Substitutions in an antibody against a Pelotomaculum transport protein

The target was the predicted NAD-binding component of a Kef-type K+ transport system from Pelotomaculum, or possibly one domain of it.

Target sequence: MALVSLKPASVAFVQTLIEERDINLNLEELSLSEKSPIVGKELRESRIREKFGVLVLAIKRGEESIINPEPVEKLMAGDLLIVCGTAENLTSLEKVAAGE

Starting antibody Fv, numbered sequentially along each chain: VH: DVQLQESGPSLVKPSQTLSLTCSVTGDSIADGLWSWIRKFPGNRLEYMGYVLSEESPDYNPSLKSRISITRDTSKNQYYLDLNSVTTEDTATYYCANEEFEYWGQGTLVTVSA VL: DIVLTQSPATLSVTPGNSVSLSCRASQSVYFIFHWYQQKSHESPRLLIKAASTRMSGIPSRFSGSGSGTDFTLSINSVETEDFGMYFCQQDYTFPQTFGGGTKLEIK

Here is the predicted structure of the unmutated complex.
């Protein structure tokens, strides 16, 4: 489990670690819909890591990037979550992010 | 070790407010989500809702007009208020942490005239 | 709300034999699904989280499997301490919901 300990890692280096297959992790972007039940909730309140086993690495909000967001960071509609997890876990989270 | 303990009345009259306290030791309630769950006669469990450390609660829609969950971090306690109770609210009430790993012992509350 | 249906309602077993408890969800909850044990006069005890992850201190004779809508709790070589109620829970969507329970009793 070396992915999150890298700083400052290039995107290419992180992608290489994920693609080695021994790790079986994906790095993806998930957009938060206005209808998502986690919009308006703090990151810790969303329980993303506990429920889905997904790590939120950053939040892209307009021109800003919030790297390693604090647990109290409030999730907003239109946020782009930069996330890491297995394909199965990310599929589950994608449904919640879309409000489905 | 984290321990949770429910306290409050065991008997409440219909139309009144049921009020319970959960006292937490071994962890601070300032962080995380803190929940109330109840178990009806016949073994049906119902998740009631939670309070976050910034007092941003969320409630089961079936209860949302009647329920309030609050906290007092200085006492390390959080609270359940359920308004306008009926006999159908008779249940054992539990407090629990956000991962549902630690539960209180439960307190039976009977709603009866 | 997601409805969880547990079967059977009661399961009688002689200690030493193995059993499986079933829980079905009314829609996919993926693997965001948990199992609890509740003995008489005790609070619920989390046994298995995320369909298959055994909690610390839970004997290896307990195992969980399944994903989506169909889930199973297996107990190999039931011991006398295992008798009691077993509940399943989905934690995928709020409000979380529980199954109606399976009572495991001595045959």

All structures and binding effects described here were predicted by computation, and none was measured.

The first candidate was VH D31->F, and its predicted effect on binding was strongly unfavorable. The aspartate, in CDR-H1, had formed a salt bridge with target R44. Phenylalanine has no charge to offer an arginine, and the antibody could no longer be placed reliably on the target. The starting design remained the running best.

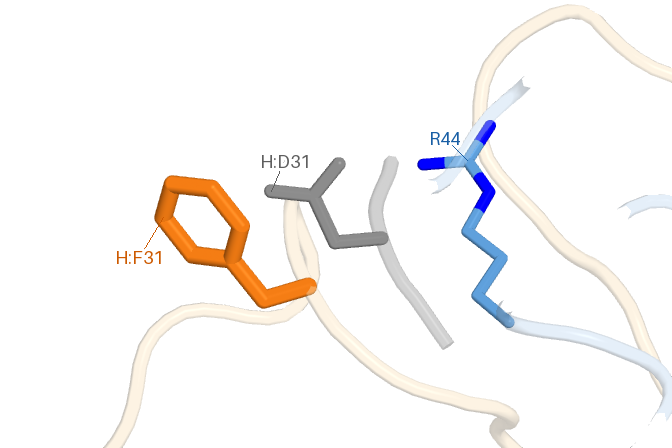
VH D31->F beside target R44, with the old side chain in gray, the new one in orange and the target in blue. In every panel, a dashed line is a polar contact in that particular model; the text counts only contacts that most of the models share.

Predicted affinity following VH S56->G, VH F100->D and VL Y92->K fell far below that of the running best. The VH residues had only grazed target E45 and R47, whereas VL Y92, in CDR-L3, had rested against target F52, S92 and V96. Lysine may suit that largely nonpolar patch poorly, but no dependable complex emerged, and the loss could not be assigned to one substitution.

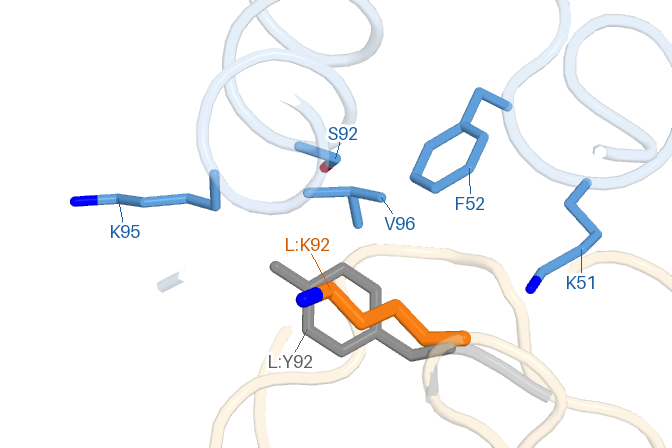
VL Y92->K laid onto the earlier pose, near target K51, F52, S92 and V96.

The model suggested that VH Y50->I, VH E98->N and VL Y92->I left affinity much lower than before. VH Y50, in CDR-H2, had hydrogen-bonded to target K41 and E45, which an isoleucine side chain cannot do. The candidate also gave up a negative charge near target R47 and an aromatic ring beside target F52. Its own binding geometry was uncertain.

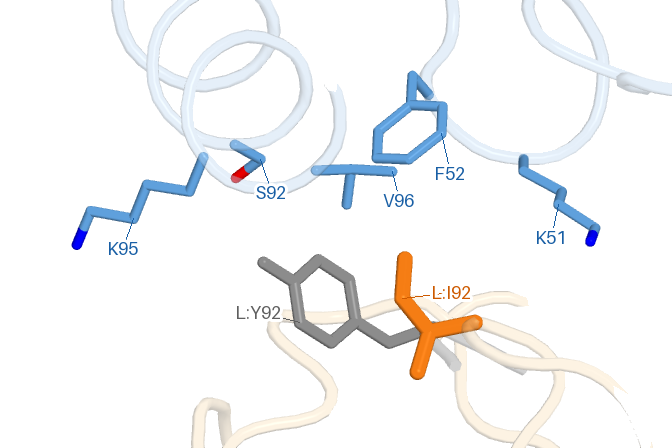
VL Y92->I with target K51, F52, S92 and V96.

Next came VH L52->P, VH P57->S and VL Y30->F, with a favorable predicted effect on binding. In CDR-H2, leucine had touched target E42, R44 and E45, while the more compact proline met only E45. VH position 57 made no lasting contact either way, and VL F30, in CDR-L1, lay against target S92 and K95 as the tyrosine had.

Elsewhere, VH E98 gained a salt bridge with target R47, and VH E54 and E98 no longer sat close to the like charges of target E42 and E50, respectively. Better charge pairing may explain the gain, although framework residue VH R71 now approached target R44. This candidate became the running best.

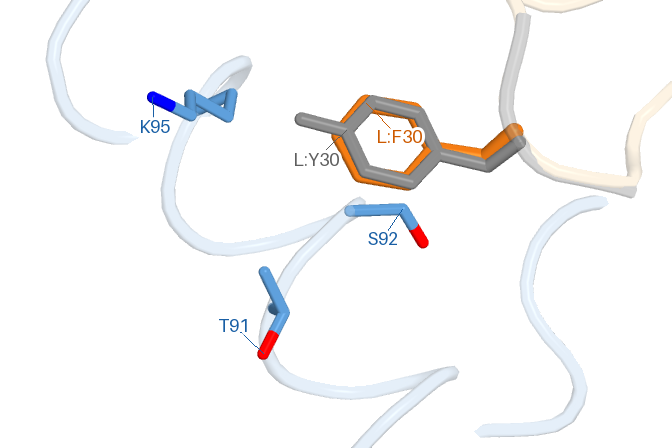
VL Y30->F with target T91, S92 and K95.

Predicted affinity following VH L33->I, VH P52->L and VL F30->Y stayed about level with the running best. Isoleucine in CDR-H1 kept the contact with target E45 but lost R47. The restored VH leucine reached target R44 again, and the restored VL tyrosine touched target S92 but not K95. These changes may have offset one another, and none was carried forward.

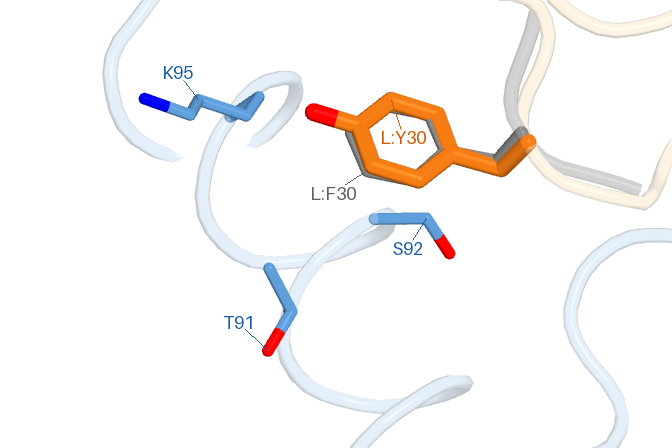
VL F30->Y with target T91, S92 and K95.

According to the model, VH E98->V, VL F30->Y and VL D91->S left affinity far lower than before. VH E98 in CDR-H3 and VL D91 in CDR-L3 had each formed a salt bridge with target R47, and the candidate had no convincing placement. Since tyrosine at VL position 30 had been tolerated earlier, removing the acids around that arginine was the likelier cause.

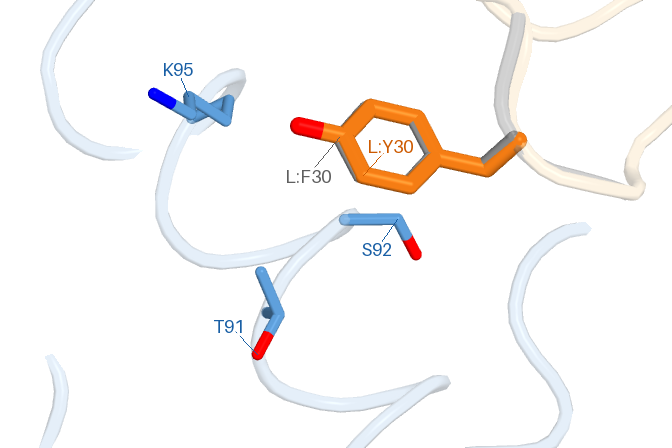
VL F30->Y laid onto the earlier pose, near target T91, S92 and K95.

VH D58->S came alone, and its predicted effect was favorable. The CDR-H2 aspartate had made a salt bridge with target K41 but also sat near the negative charge of target E45. Neutral serine held K41 through a hydrogen bond, so relief from repulsion plausibly outweighed the lost bridge in this setting. VH L33 also gained contact with target R44, and VH P52 a backbone hydrogen bond to it, while VL F31 lost touch with target E88 and VL Y92 with target S92. This became the running best.

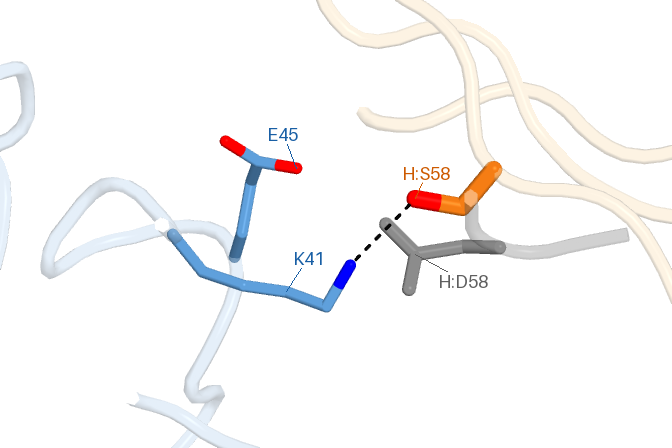
VH D58->S with target K41 and E45.

Computed affinity following VH Y50->H, VH S58->N and VL F30->E dropped sharply against the running best. Histidine kept a hydrogen bond to target E45 but lacked the tyrosine's snug fit against it. Asparagine gave up the bond to target K41, and VH P52 lost its hold on target R44 and E45. New salt bridges, from VL E30 to target K95 and from VH E55 to target K74, apparently could not make up for those losses.

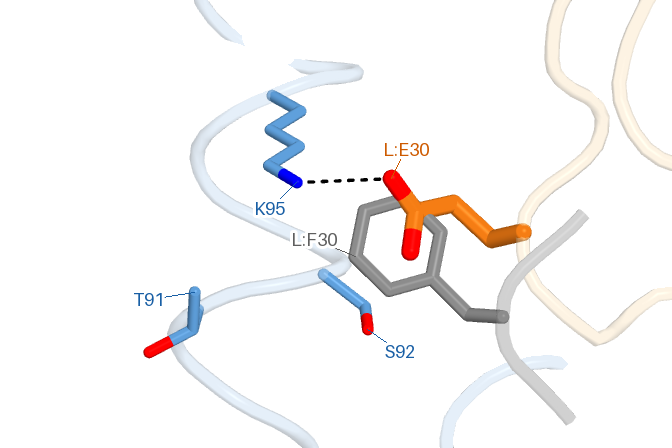
VL F30->E with target T91, S92 and K95.

The model suggested that VH Y50->Q, VH S58->W, VH E98->D and VL Y92->M left affinity much lower. The tyrosine rings against target E45 and F52 were gone, a bulky tryptophan replaced the serine bonded to target K41, and the acid beside target R47 was shortened. Any of these could have hurt, and there was no trustworthy structure to tell them apart.

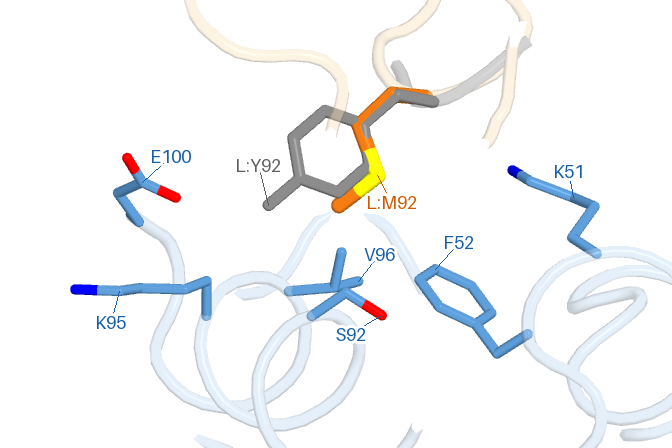
VL Y92->M laid onto the earlier pose, near target K51, F52 and V96.

For VH G32->S, VH S53->D, VH E99->V and VL F31->W, the predicted effect was strongly unfavorable. VH G32 had made a backbone hydrogen bond to target R44, which VH S53 only brushed. VH E99 had lain against target E50, and VL F31 against target F52 and N89. Valine removed a pairing of like charges, which might have been expected to help, but the complex could not be modelled with confidence and the cause remained unclear.

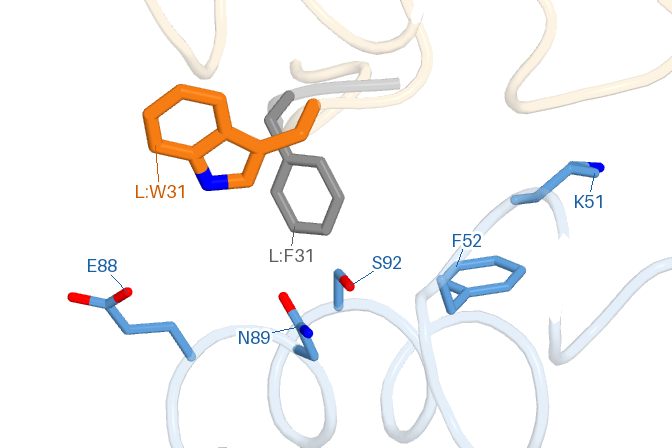
VL F31->W laid onto the earlier pose, near target F52, E88 and N89.

Modelled affinity following VH G32->R, VH Y50->L, VH S53->P and VL Y92->I decreased greatly relative to the running best. The antibody sat differently on the target, with VH L50 against target F13 and VL I92 against target L27, while the new arginine and proline found no stable partners. Losing both tyrosines may have removed anchors for the original site.

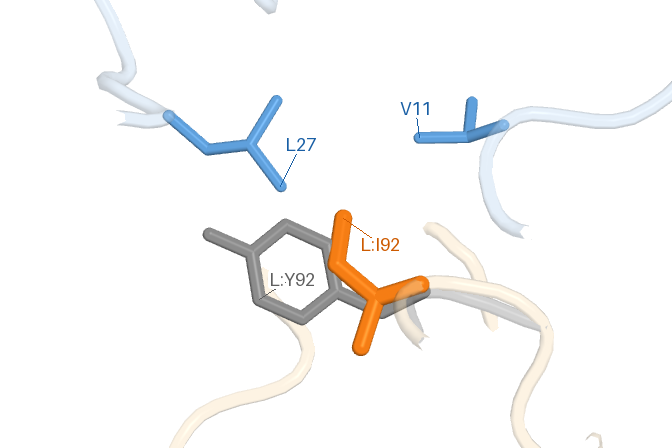
VL Y92->I near target V11 and L27, with the old binder laid onto the new pose.

The model indicated that VH D31->F, now made in the current running best, left affinity far lower than before. Here the aspartate had only skimmed target R44. Phenylalanine made no persistent contact, and VL D91 lost its close fit against target K51. These modest changes did not explain so large a loss, though a negative charge near R44 may have helped even without a salt bridge.

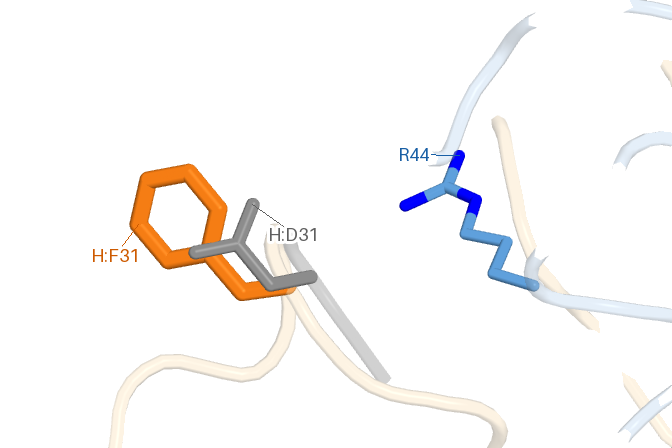
VH D31->F with target R44.

The combination of VH G32->E, VH P52->A, VH S58->D and VL F31->V had a favorable predicted effect. Alanine kept the backbone hydrogen bond to target R44 but gave up the proline's contact with E45. VH position 32 lost its backbone bond to R44, while VH A30 gained one, and VH S56 formed new hydrogen bonds to target E42 and E45. VL V31 made no regular contact, so the ring that had touched target F52 and N89 appeared dispensable.

The returning VH D58 restored the salt bridge with target K41, this time without a close approach to target E45. That may be why aspartate was acceptable here after its removal had helped earlier. No single substitution could take the credit, and all four passed into the new running best.

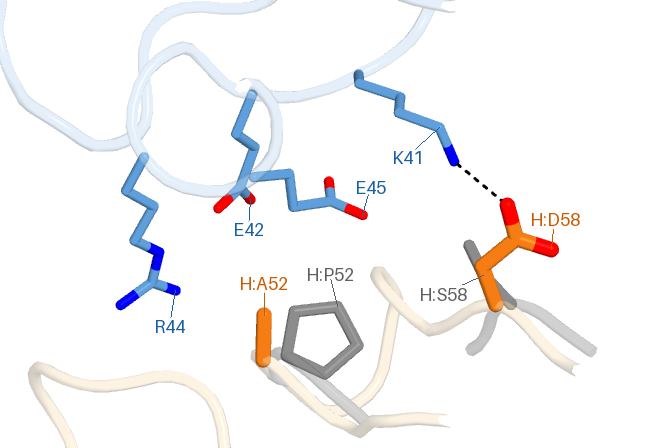
VH P52->A and VH S58->D with target K41, E42, R44 and E45.

Expected affinity following VH S56->R, VH S57->H and VL D91->Y fell steeply from the running best. A long arginine replaced the small serine bonded to target E42 and E45, and tyrosine removed the charge that had paired with target R47. VH S57 had made only glancing contact with target E45. No reliable arrangement was found, but the changes at VH 56 and VL 91 seemed the likelier causes.

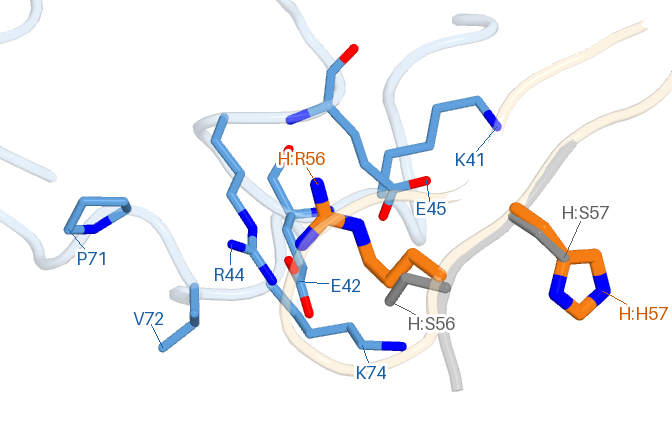
VH S56->R and VH S57->H laid onto the earlier pose, near target K41, E42, R44 and E45.

The model suggested that VH L33->Y, VH Y50->E and VH S56->D left affinity far below its previous level. The leucine had nestled against target R44, E45 and R47, where tyrosine may have been too large. The other substitutions replaced hydrogen-bond donors with acids facing target E42 and E45. Repulsion was a reasonable inference, although the candidate's position on the target was unresolved.

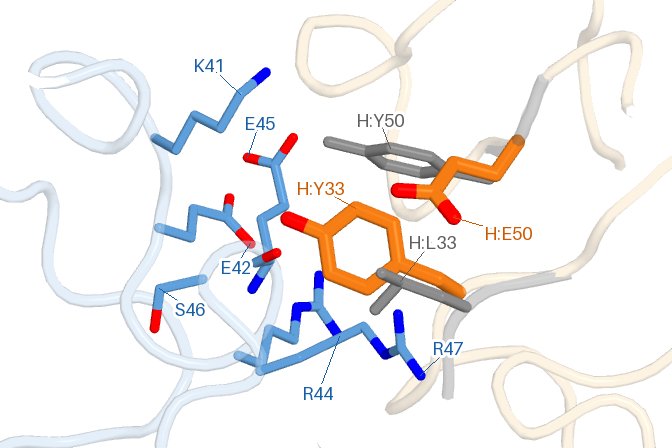
VH L33->Y and VH Y50->E laid onto the earlier pose, near target K41, R44, E45 and R47.

For VH Y50->F alone, the predicted effect was strongly unfavorable. The ring still lay against target E45, but the hydrogen bonds to target K41 and E45 disappeared, as did the bond from VH S56 to target E42. Because the two side chains differ only by a hydroxyl, this was good evidence that the hydroxyl mattered, perhaps also by steadying its neighbours.

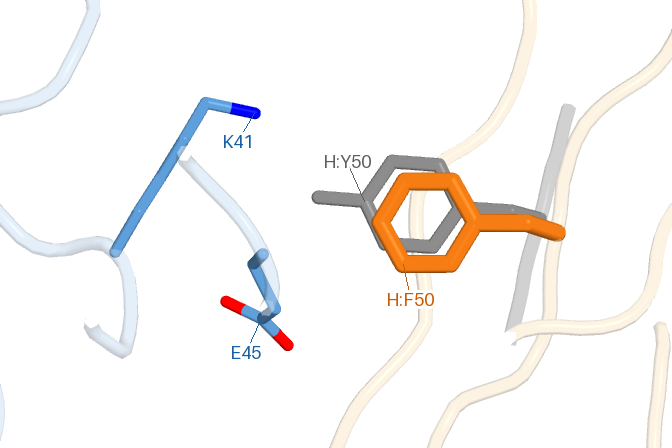
VH Y50->F with target K41 and E45.

Predicted affinity following VH Y50->E decreased greatly against the running best, and no credible complex emerged. Glutamate could in principle pair with target K41, but it lacks the ring and the donor hydroxyl that had engaged target E45, and would probably repel that residue.

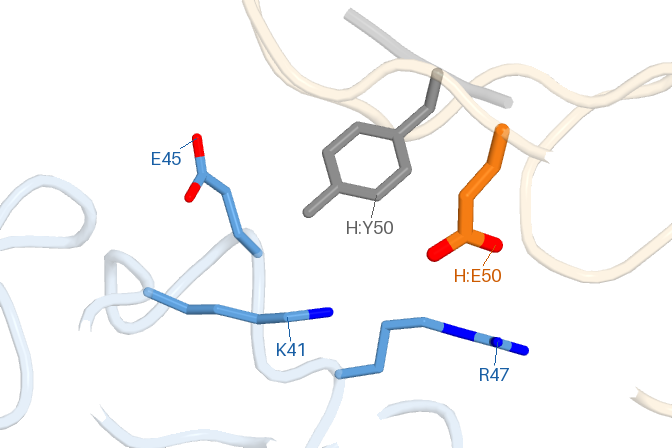
VH Y50->E with target K41, E45 and R47.

The best design overall was the thirteenth candidate, which had a confidently modelled interface and was predicted to bind far better than the start. It carried VH G32->E, VH L52->A, VH P57->S, VL Y30->F and VL F31->V.

Final sequence: VH: DVQLQESGPSLVKPSQTLSLTCSVTGDSIADELWSWIRKFPGNRLEYMGYVASEESSDYNPSLKSRISITRDTSKNQYYLDLNSVTTEDTATYYCANEEFEYWGQGTLVTVSA VL: DIVLTQSPATLSVTPGNSVSLSCRASQSVFVIFHWYQQKSHESPRLLIKAASTRMSGIPSRFSGSGSGTDFTLSINSVETEDFGMYFCQQDYTFPQTFGGGTKLEIK

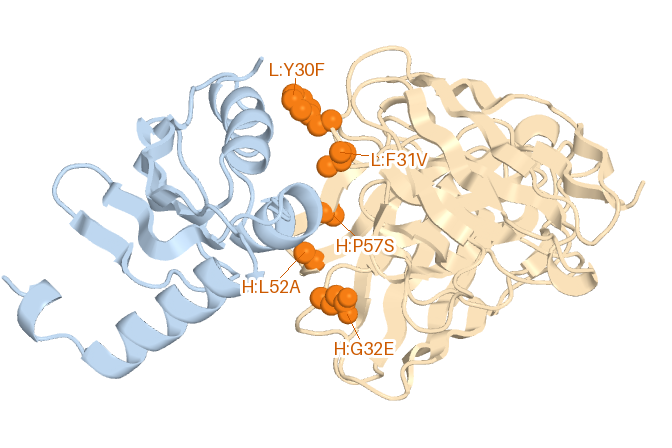
The final complex, with the target in pale blue, the binder in pale orange and side chains that differ from the start as orange spheres.

The predictions favored a binder that met the target's charged stretch from K41 to R47 with well-placed polar groups. The clearest preference was for tyrosine at VH 50, with its ring against target E45 and its hydroxyl bonded to K41 and E45. Around it, the best design had leucine at VH 33, a small hydrogen-bonding serine at VH 56, and backbone bonds from VH A30 and A52 to target R44. Either serine or aspartate at VH 58 could engage target K41, depending on the surrounding residues.

On evidence from combined substitutions, the predictions also favored keeping the acids VH E98, VH E99 and VL D91 around target R47, and an aromatic VL Y92 against target F52 and V96. Nonpolar VL I32 and F30 completed that side of the interface, the first against target K51 and F52 and the second against S92 and K95. The changes to avoid were replacing VH Y50, even with phenylalanine, and putting phenylalanine at VH 31. Stripping the acids from around target R47, or placing new ones at VH 50 and 56 facing target E42 and E45, was probably costly as well.